A binder for this site on a Streptomyces Lrp/AsnC family transcriptional regulator had to meet two kinds of chemistry at once. The edge of a β-strand offered backbone groups for hydrogen bonding, while the helical surface beside it mixed nonpolar side chains with a charged glutamate.

The target sequence was: MTSVEPAQRVGLTTGPCLRRVQRLEADGVIRGYRAVVDPTAVGRSFEVLIDLSLEAQDAETVERFEQILAQAGEVIELRRLFGSPDYFVRVAVTDLAAYETFLSRHVMTIPRIKNVTSHFTMKTVKPA

The starting minibinder, 65 residues long, was: GPRFRFGGFDSYEELIERLARELGSPESLARMRAAYAEMRDEVDDLYNLSAQFRLMRRFQEILAA

A model of the two together, with the target as the first chain:
């Protein structure tokens, strides 16, 4: 299944459009496709932005921490930053209680985390 | 474990004032101040995650009323 827009009719062709899309994909300009869904419909209406600071770390501890968070379904963005804080995390859950559960299960148990700061979103002015 | 805080504010007094102004009323301001005063020692302990979440849940209840 390769065609994005299979609109073929007698006397018309989508060949030039398809070749243009395929070139963008081959060039890496189009890196993929995704659906944009209503967050409430999938239980993700409550977003929290998290700053994490780690104590002094060895490479193994950092790698394990990143793997744990990257695999957590609640984490929708994870960035390692230069400077302070060490990490920025975007989490989406159902409510405050679910967020506390997420922290207790996945963050507060990780060795060498020094500080956790949570920022709640009051309003999304421009969505990602 | 790590220290935990809600960010964006220098103190719970500041947080309470902003919540009351933006989402609440003079009534909710008084109730949130009372709740914080009741729990201050527990909540100001940044190693006490559950106390901070209990206060925030109480604020949600006050603001929803």
């Amino acid at each position: 299944m390769t065609s994005v827009e299979p609109a073929q009719r007698v006397g018309l062709t989508t060949g030039p459009c398809l070749r243009r899309v395929q070139r963008l994909e081959a060039d890496g300009v189009i890196r993929g496709y995704r659906a944009v869904v209503d967050p409430t419909a999938v239980g993700r209406s409550f977003e929290v932005l998290i700053d994490l600071s780690l104590e002094a770390q060895d490479a193994e501890t950092v790698e394990r921490f990143e793997q744990i968070l990257a695999q957590a379904g609640e984490v929708i963005e994870l960035r390692r930053l230069f400077g302070s804080p060490d990490y920025f995390v975007r989490v989406a859950v159902t409510d405050l209680a679910a967020y506390e559960t997420f922290l207790s299960r996945h963050v507060m148990t990780i060795p060498r985390i020094k500080n956790v700061t949570s920022h709640f979103t009051m309003k999304t002015v421009k969505p990602a | 474990g790590p220290r935990f805080r809600f960010g964006g504010f220098d103190s719970y007094e500041e947080l309470i004032e902003r919540l009351a102004r933006e989402l609440g009323s003079p009534e909710s301001l008084a109730r949130m101040r009372a709740a914080y005063a009741e729990m201050r020692d527990e909540v100001d302990d940044l190693y006490n995650l559950s106390a901070q979440f209990r206060l925030m849940r109480r604020f949600q209840e006050i603001l929803a009323a």

All structures and binding effects described here came from computation rather than measurement. Residues numbered up to 65 are the binder's, and those numbered 96 and above are the target's. At the start, the binder's first strand paired with target K114, V116 and S118, and its third helix lay against the surface from L96 to M108. Each variant was made from the template, the best design at that point, and compared with it.

The first variant combined R3->T and F4->W. R3 had made backbone hydrogen bonds to target K114 and V116, and F4 had rested against L103, V116 and S118. The modelled interface improved, and the variant became the template. T3 kept the backbone bonds, while W4 left S118 and reached V107 and M108. The larger ring may have buried more nonpolar surface, although neither substitution was tested alone.

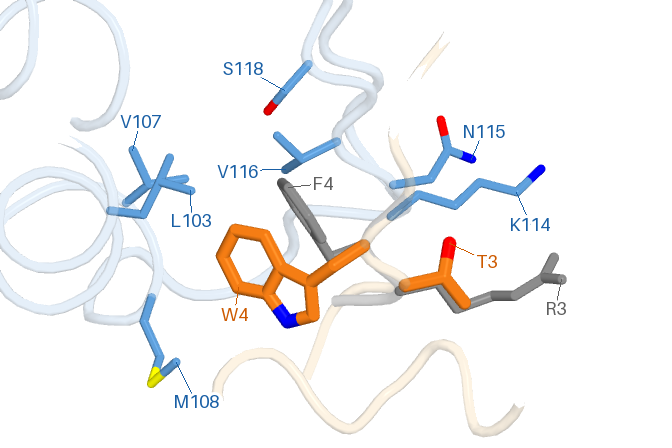
R3->T and F4->W near target L103, M108 and V116, with old side chains gray, new ones orange and target residues blue. In every panel, a dashed line is a polar contact in that particular model; the description keeps to bonds found in a majority of the models.

M56->L changed a third-helix residue that touched target F120. This variant ranked worse. Leucine still met F120, so the contacts offered no clear explanation, though a branched side chain may have fitted less comfortably than flexible methionine.

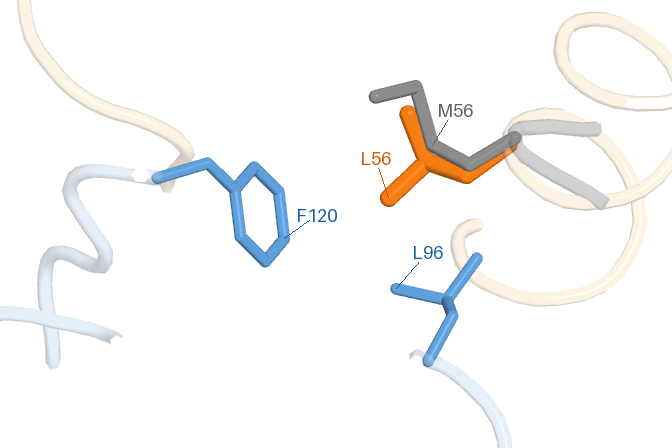
M56->L beside target L96 and F120.

In the first helix, L23->N replaced a leucine that had no lasting contact with the target. The substitution was predicted to boost binding and was carried forward. Asparagine also stayed out of the interface, leaving the gain unexplained.

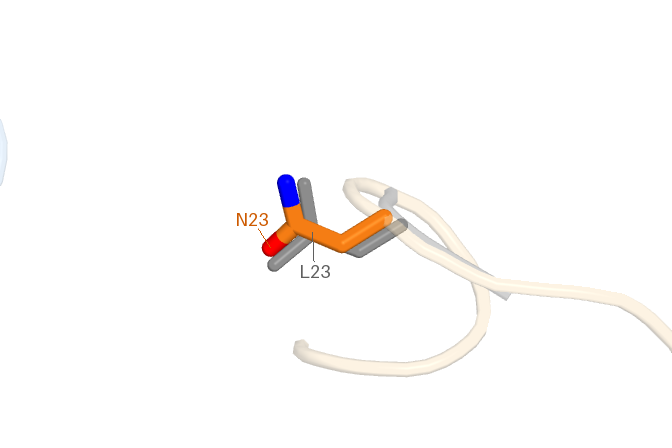
L23->N, with no target residue near enough to be drawn.

T3->R was paired with F9->G. T3 had bonded through its backbone to target K114 and V116, while F9, in a loop, had no regular partner on the target. The variant was far inferior by the score. Arginine kept the backbone bonds, and glycine gained no contact. Removing the ring may have loosened the binder's own fold, but the two effects could not be separated.

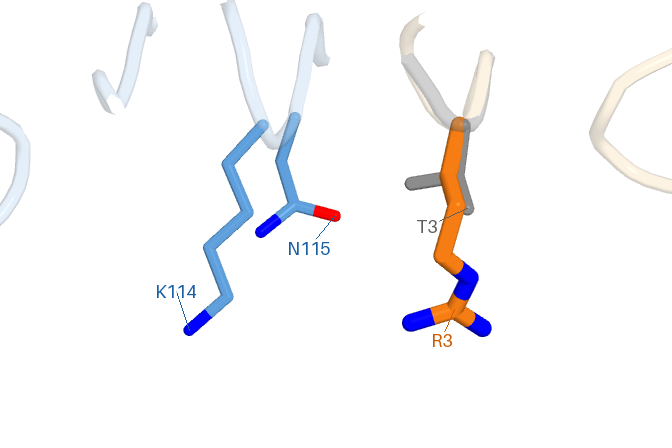
T3->R beside target K114 and N115.

M56->R put a charged group in place of the methionine lying against target F120. The modelled interface deteriorated sharply, and the binder could not be placed reliably. These nonpolar surroundings probably offered little compensation for stripping water from arginine.

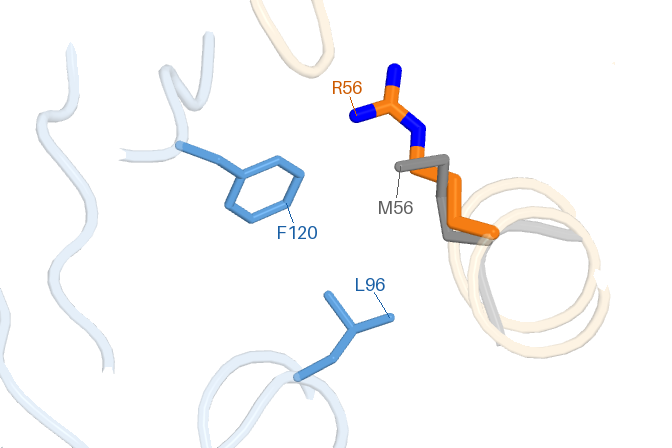
M56->R laid onto the template's pose, near target L96 and F120.

The next variant carried W4->H and L49->M. W4 had touched target L103, V107, M108 and V116, and L49, in the third helix, had shared L103 and M108. It was superior by the score and became the template. H4 retained V116 and formed a hydrogen bond to S118, while M49 kept leucine's partners. Elsewhere, P2 gained contact with M108, T3 a hydrogen bond to N115, and M56 contact with L96. A smaller, polar ring and a more pliable chain may together have let strand and helix settle more closely.

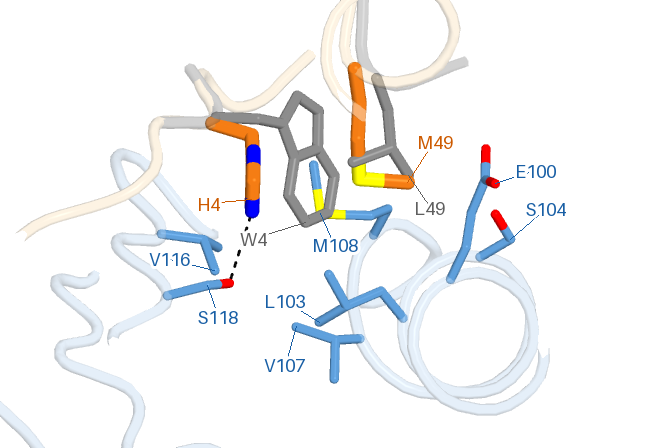
W4->H and L49->M among target L103, M108, V116 and S118.

E22->R reversed the charge of a first-helix residue that grazed target M122. The ranking was essentially unchanged, and the template was retained. Arginine lay more fully against M122, but that contact apparently added little.

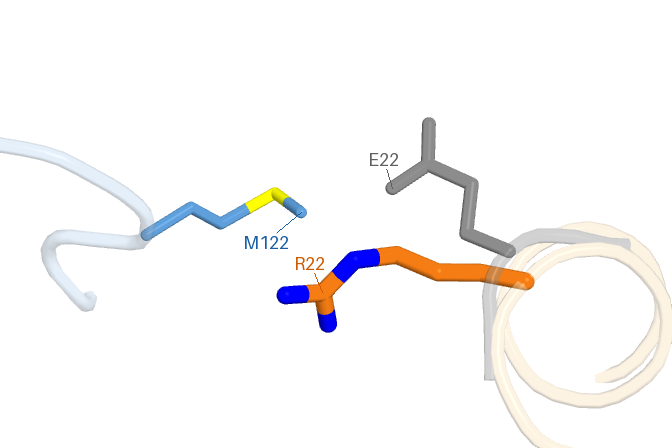
E22->R next to target M122.

H4->I and R5->A altered neighboring strand positions. H4 had touched target V116 and bonded to S118, while R5 had lain against T117 and made backbone bonds to V116 and S118. The pair was predicted to diminish binding greatly. I4 touched M108 and V116 but lacked the bond to S118, and A5 kept its backbone bonds but lost T117. M56 also parted from L96, and a salt bridge between binder R57 and target E100 disappeared. Intact strand pairing seemed insufficient to offset these side-chain losses.

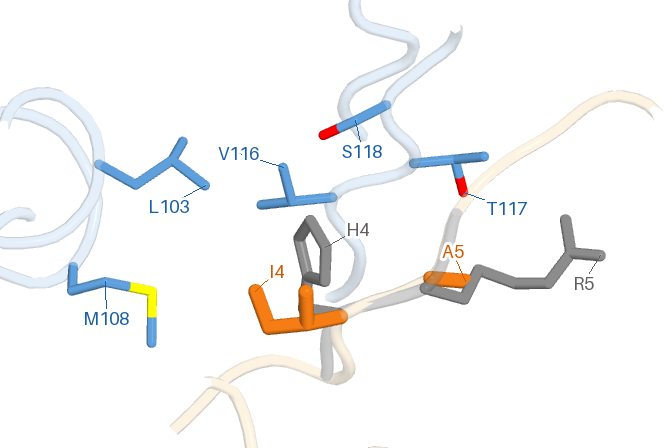
H4->I and R5->A near target M108, V116, T117 and S118.

F53->K replaced the third-helix ring that sat among target L96, Y99, E100 and L103. The variant ranked far worse, and no dependable bound arrangement emerged. Although lysine might have paired with E100, it was probably a poor substitute for a broad nonpolar face.

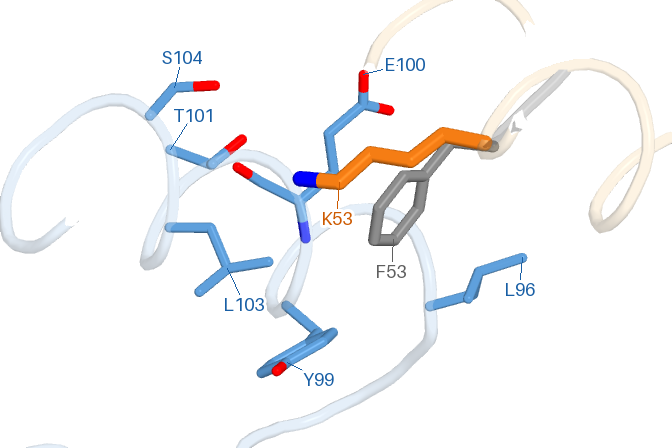
F53->K laid onto the template's pose, near target L96, Y99, E100 and L103.

F53->L exchanged the same ring, with the same neighbors, for an aliphatic side chain. The modelled interface deteriorated. Leucine touched only E100, and M56 lost L96, although binder S50 gained a hydrogen bond to E100. Hydrophobicity without the ring's reach appeared to be inadequate.

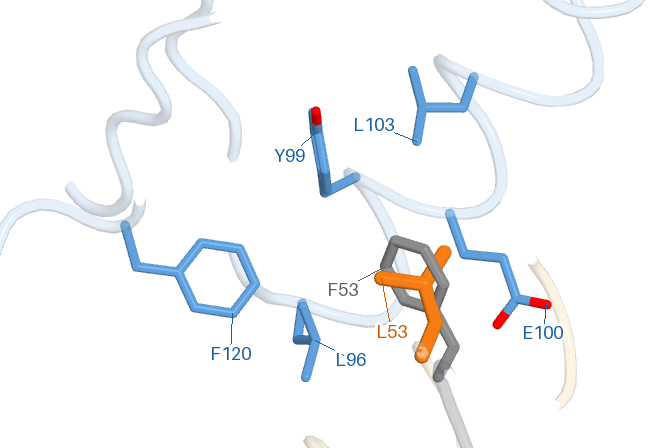
F53->L among target L96, Y99, E100 and L103.

R5->Y came with G8->S. R5 had paired with the target strand and covered T117, and the loop residue G8 had brushed H119. By the score, this variant was inferior. Tyrosine preserved arginine's contacts, serine lightly touched S118, H119 and F120, and T3 gained a bond to the K114 backbone. The contacts did not account for the decline.

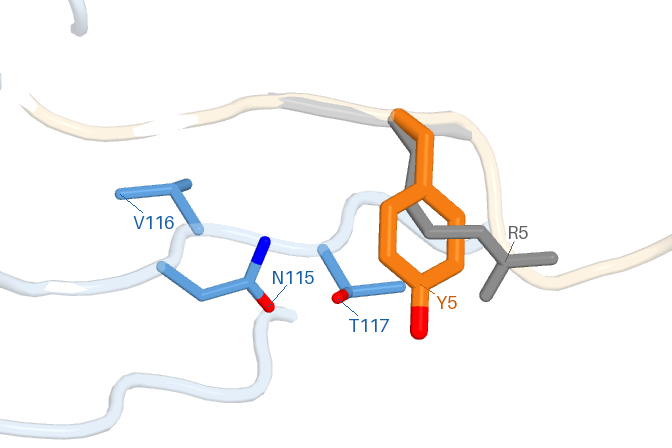
R5->Y beside target N115, V116 and T117.

Near the binder's amino terminus, P2->D replaced a proline nestled against target M108 and I113. Predicted binding diminished. Aspartate made only glancing contact with those residues and K114, probably because a carboxylate suited the nonpolar patch less well than proline's ring.

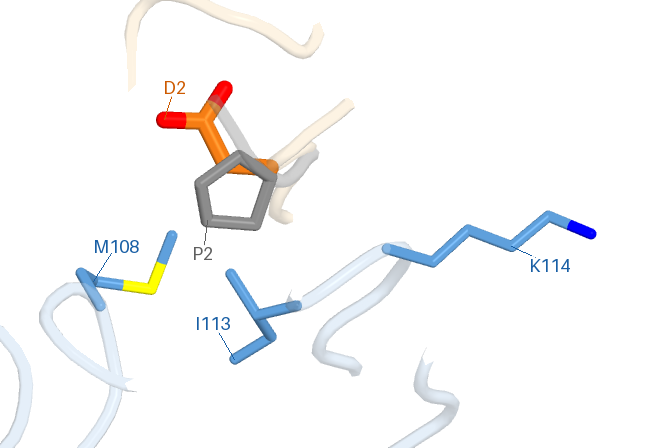
P2->D near target M108, I113 and K114.

R5->L and F6->T changed the arginine over target T117 and the phenylalanine against S118 and F120. The variant was far inferior by the score, and its position on the target was uncertain. Loss of aromatic packing against F120 was a plausible cause, but leucine may have contributed.

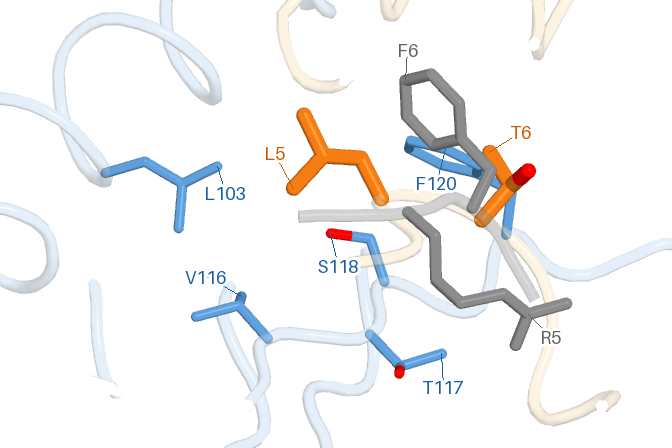
R5->L and F6->T near target T117, S118 and F120.

F53->Y added a hydroxyl to the ring seated among target L96, Y99, E100 and L103. It was predicted to diminish binding severely, and no convincing complex was obtained. The site may have lacked either room or a hydrogen-bonding partner for the added group.

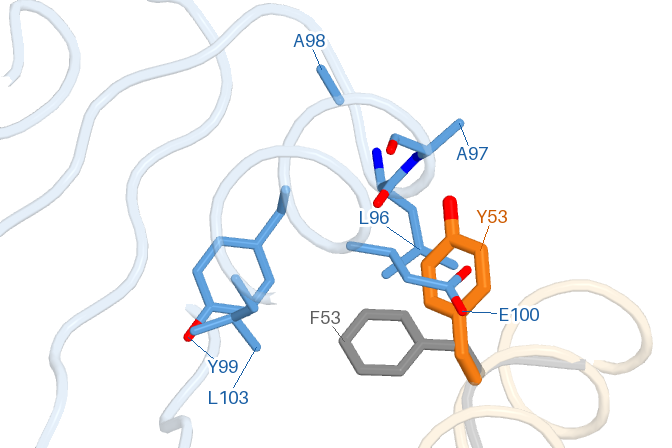
F53->Y laid onto the template's pose, near target L96, Y99, E100 and L103.

G8->A was combined with R57->N. G8 had skimmed target H119, and R57, in the third helix, had formed the salt bridge to E100. The combination ranked worse. Alanine kept the faint H119 contact, whereas asparagine only grazed L96. The missing charge pair was a likely reason, though its effect was not isolated.

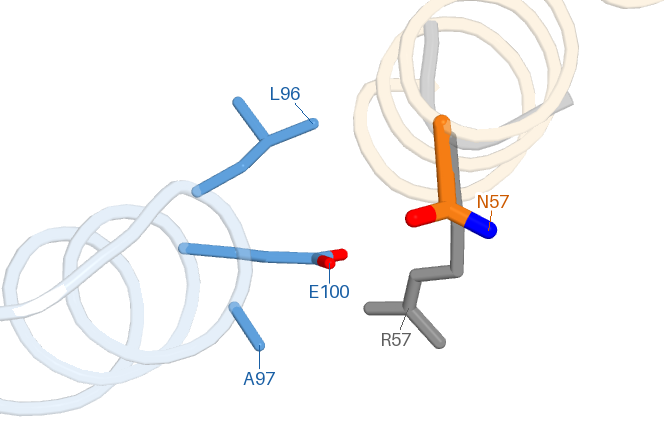
R57->N near target L96, A97 and E100.

T3->W and G7->T lay at opposite ends of the paired segment. T3 had made backbone bonds to target K114 and V116 and a hydrogen bond to N115, and G7 a backbone bond to S118. The modelled interface deteriorated greatly, leaving no trustworthy placement. Either tryptophan's bulk or the loss of glycine's backbone freedom could have disturbed the pairing.

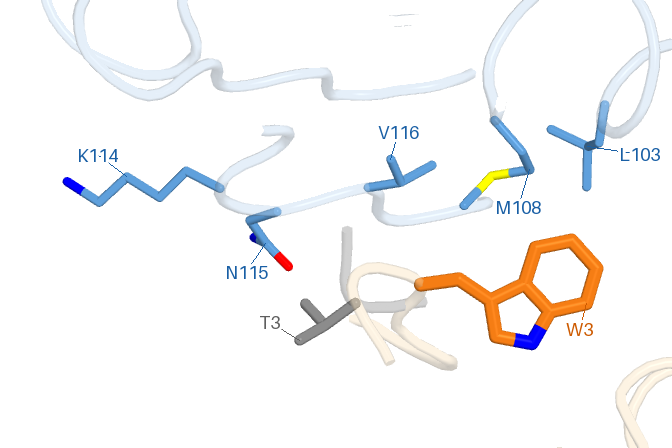
T3->W near target K114, N115 and V116.

E22->D and F53->A shortened the glutamate that brushed target M122 and removed the ring among L96, Y99, E100 and L103. This variant ranked far worse. D22 had no persistent contact, A53 touched only E100, and M56 lost L96. New contacts from M49 and S50 to E100 did not compensate. A vacated aromatic site would fit the other results at position 53, although D22 may also have mattered.

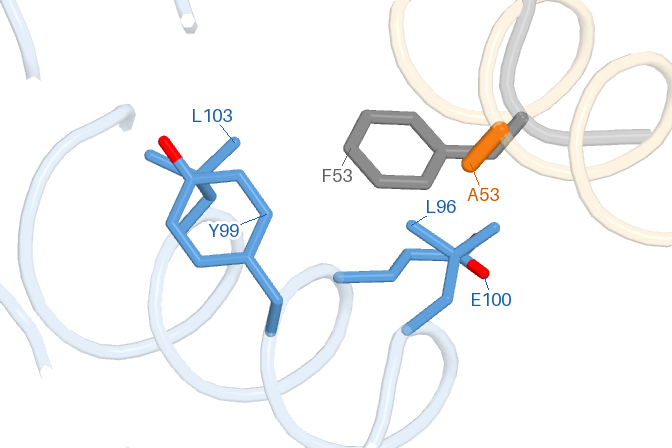
F53->A among target L96, Y99, E100 and L103.

The best design carried R3->T, F4->H (by way of tryptophan), L23->N and L49->M. It ranked far better than the start, and its interface was predicted with confidence.

Its sequence was: GPTHRFGGFDSYEELIERLARENGSPESLARMRAAYAEMRDEVDDLYNMSAQFRLMRRFQEILAA

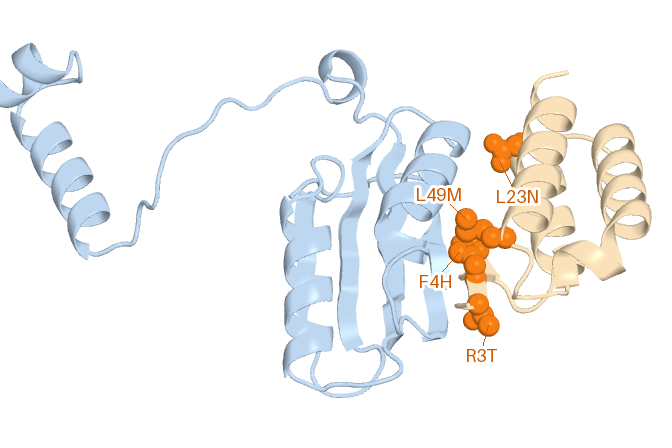
The final complex, with the target pale blue, the binder pale orange and side chains that differ from the start as orange spheres.

The predictions favored a binder whose backbone at positions 3, 5 and 7 paired with target K114, V116 and S118. Along that segment they favored threonine at 3 and histidine at 4 for hydrogen bonds to N115 and S118, arginine at 5 over T117, phenylalanine at 6 against F120, and glycine at 7. All of these preferences came from paired substitutions, as did that for methionine at 49 against L103 and M108.

Single substitutions gave firmer support to proline at 2 against M108 and I113, flexible methionine at 56 against L96 and F120, and phenylalanine at 53 among L96, Y99, E100 and L103. Asparagine at 23 helped without touching the target. Arginine at 57, paired with E100, and the untested Q60, against L96, completed the helical face. The predictions argued against placing charge at positions 2, 53 or 56, and against either shrinking the ring at 53 or adding a hydroxyl to it.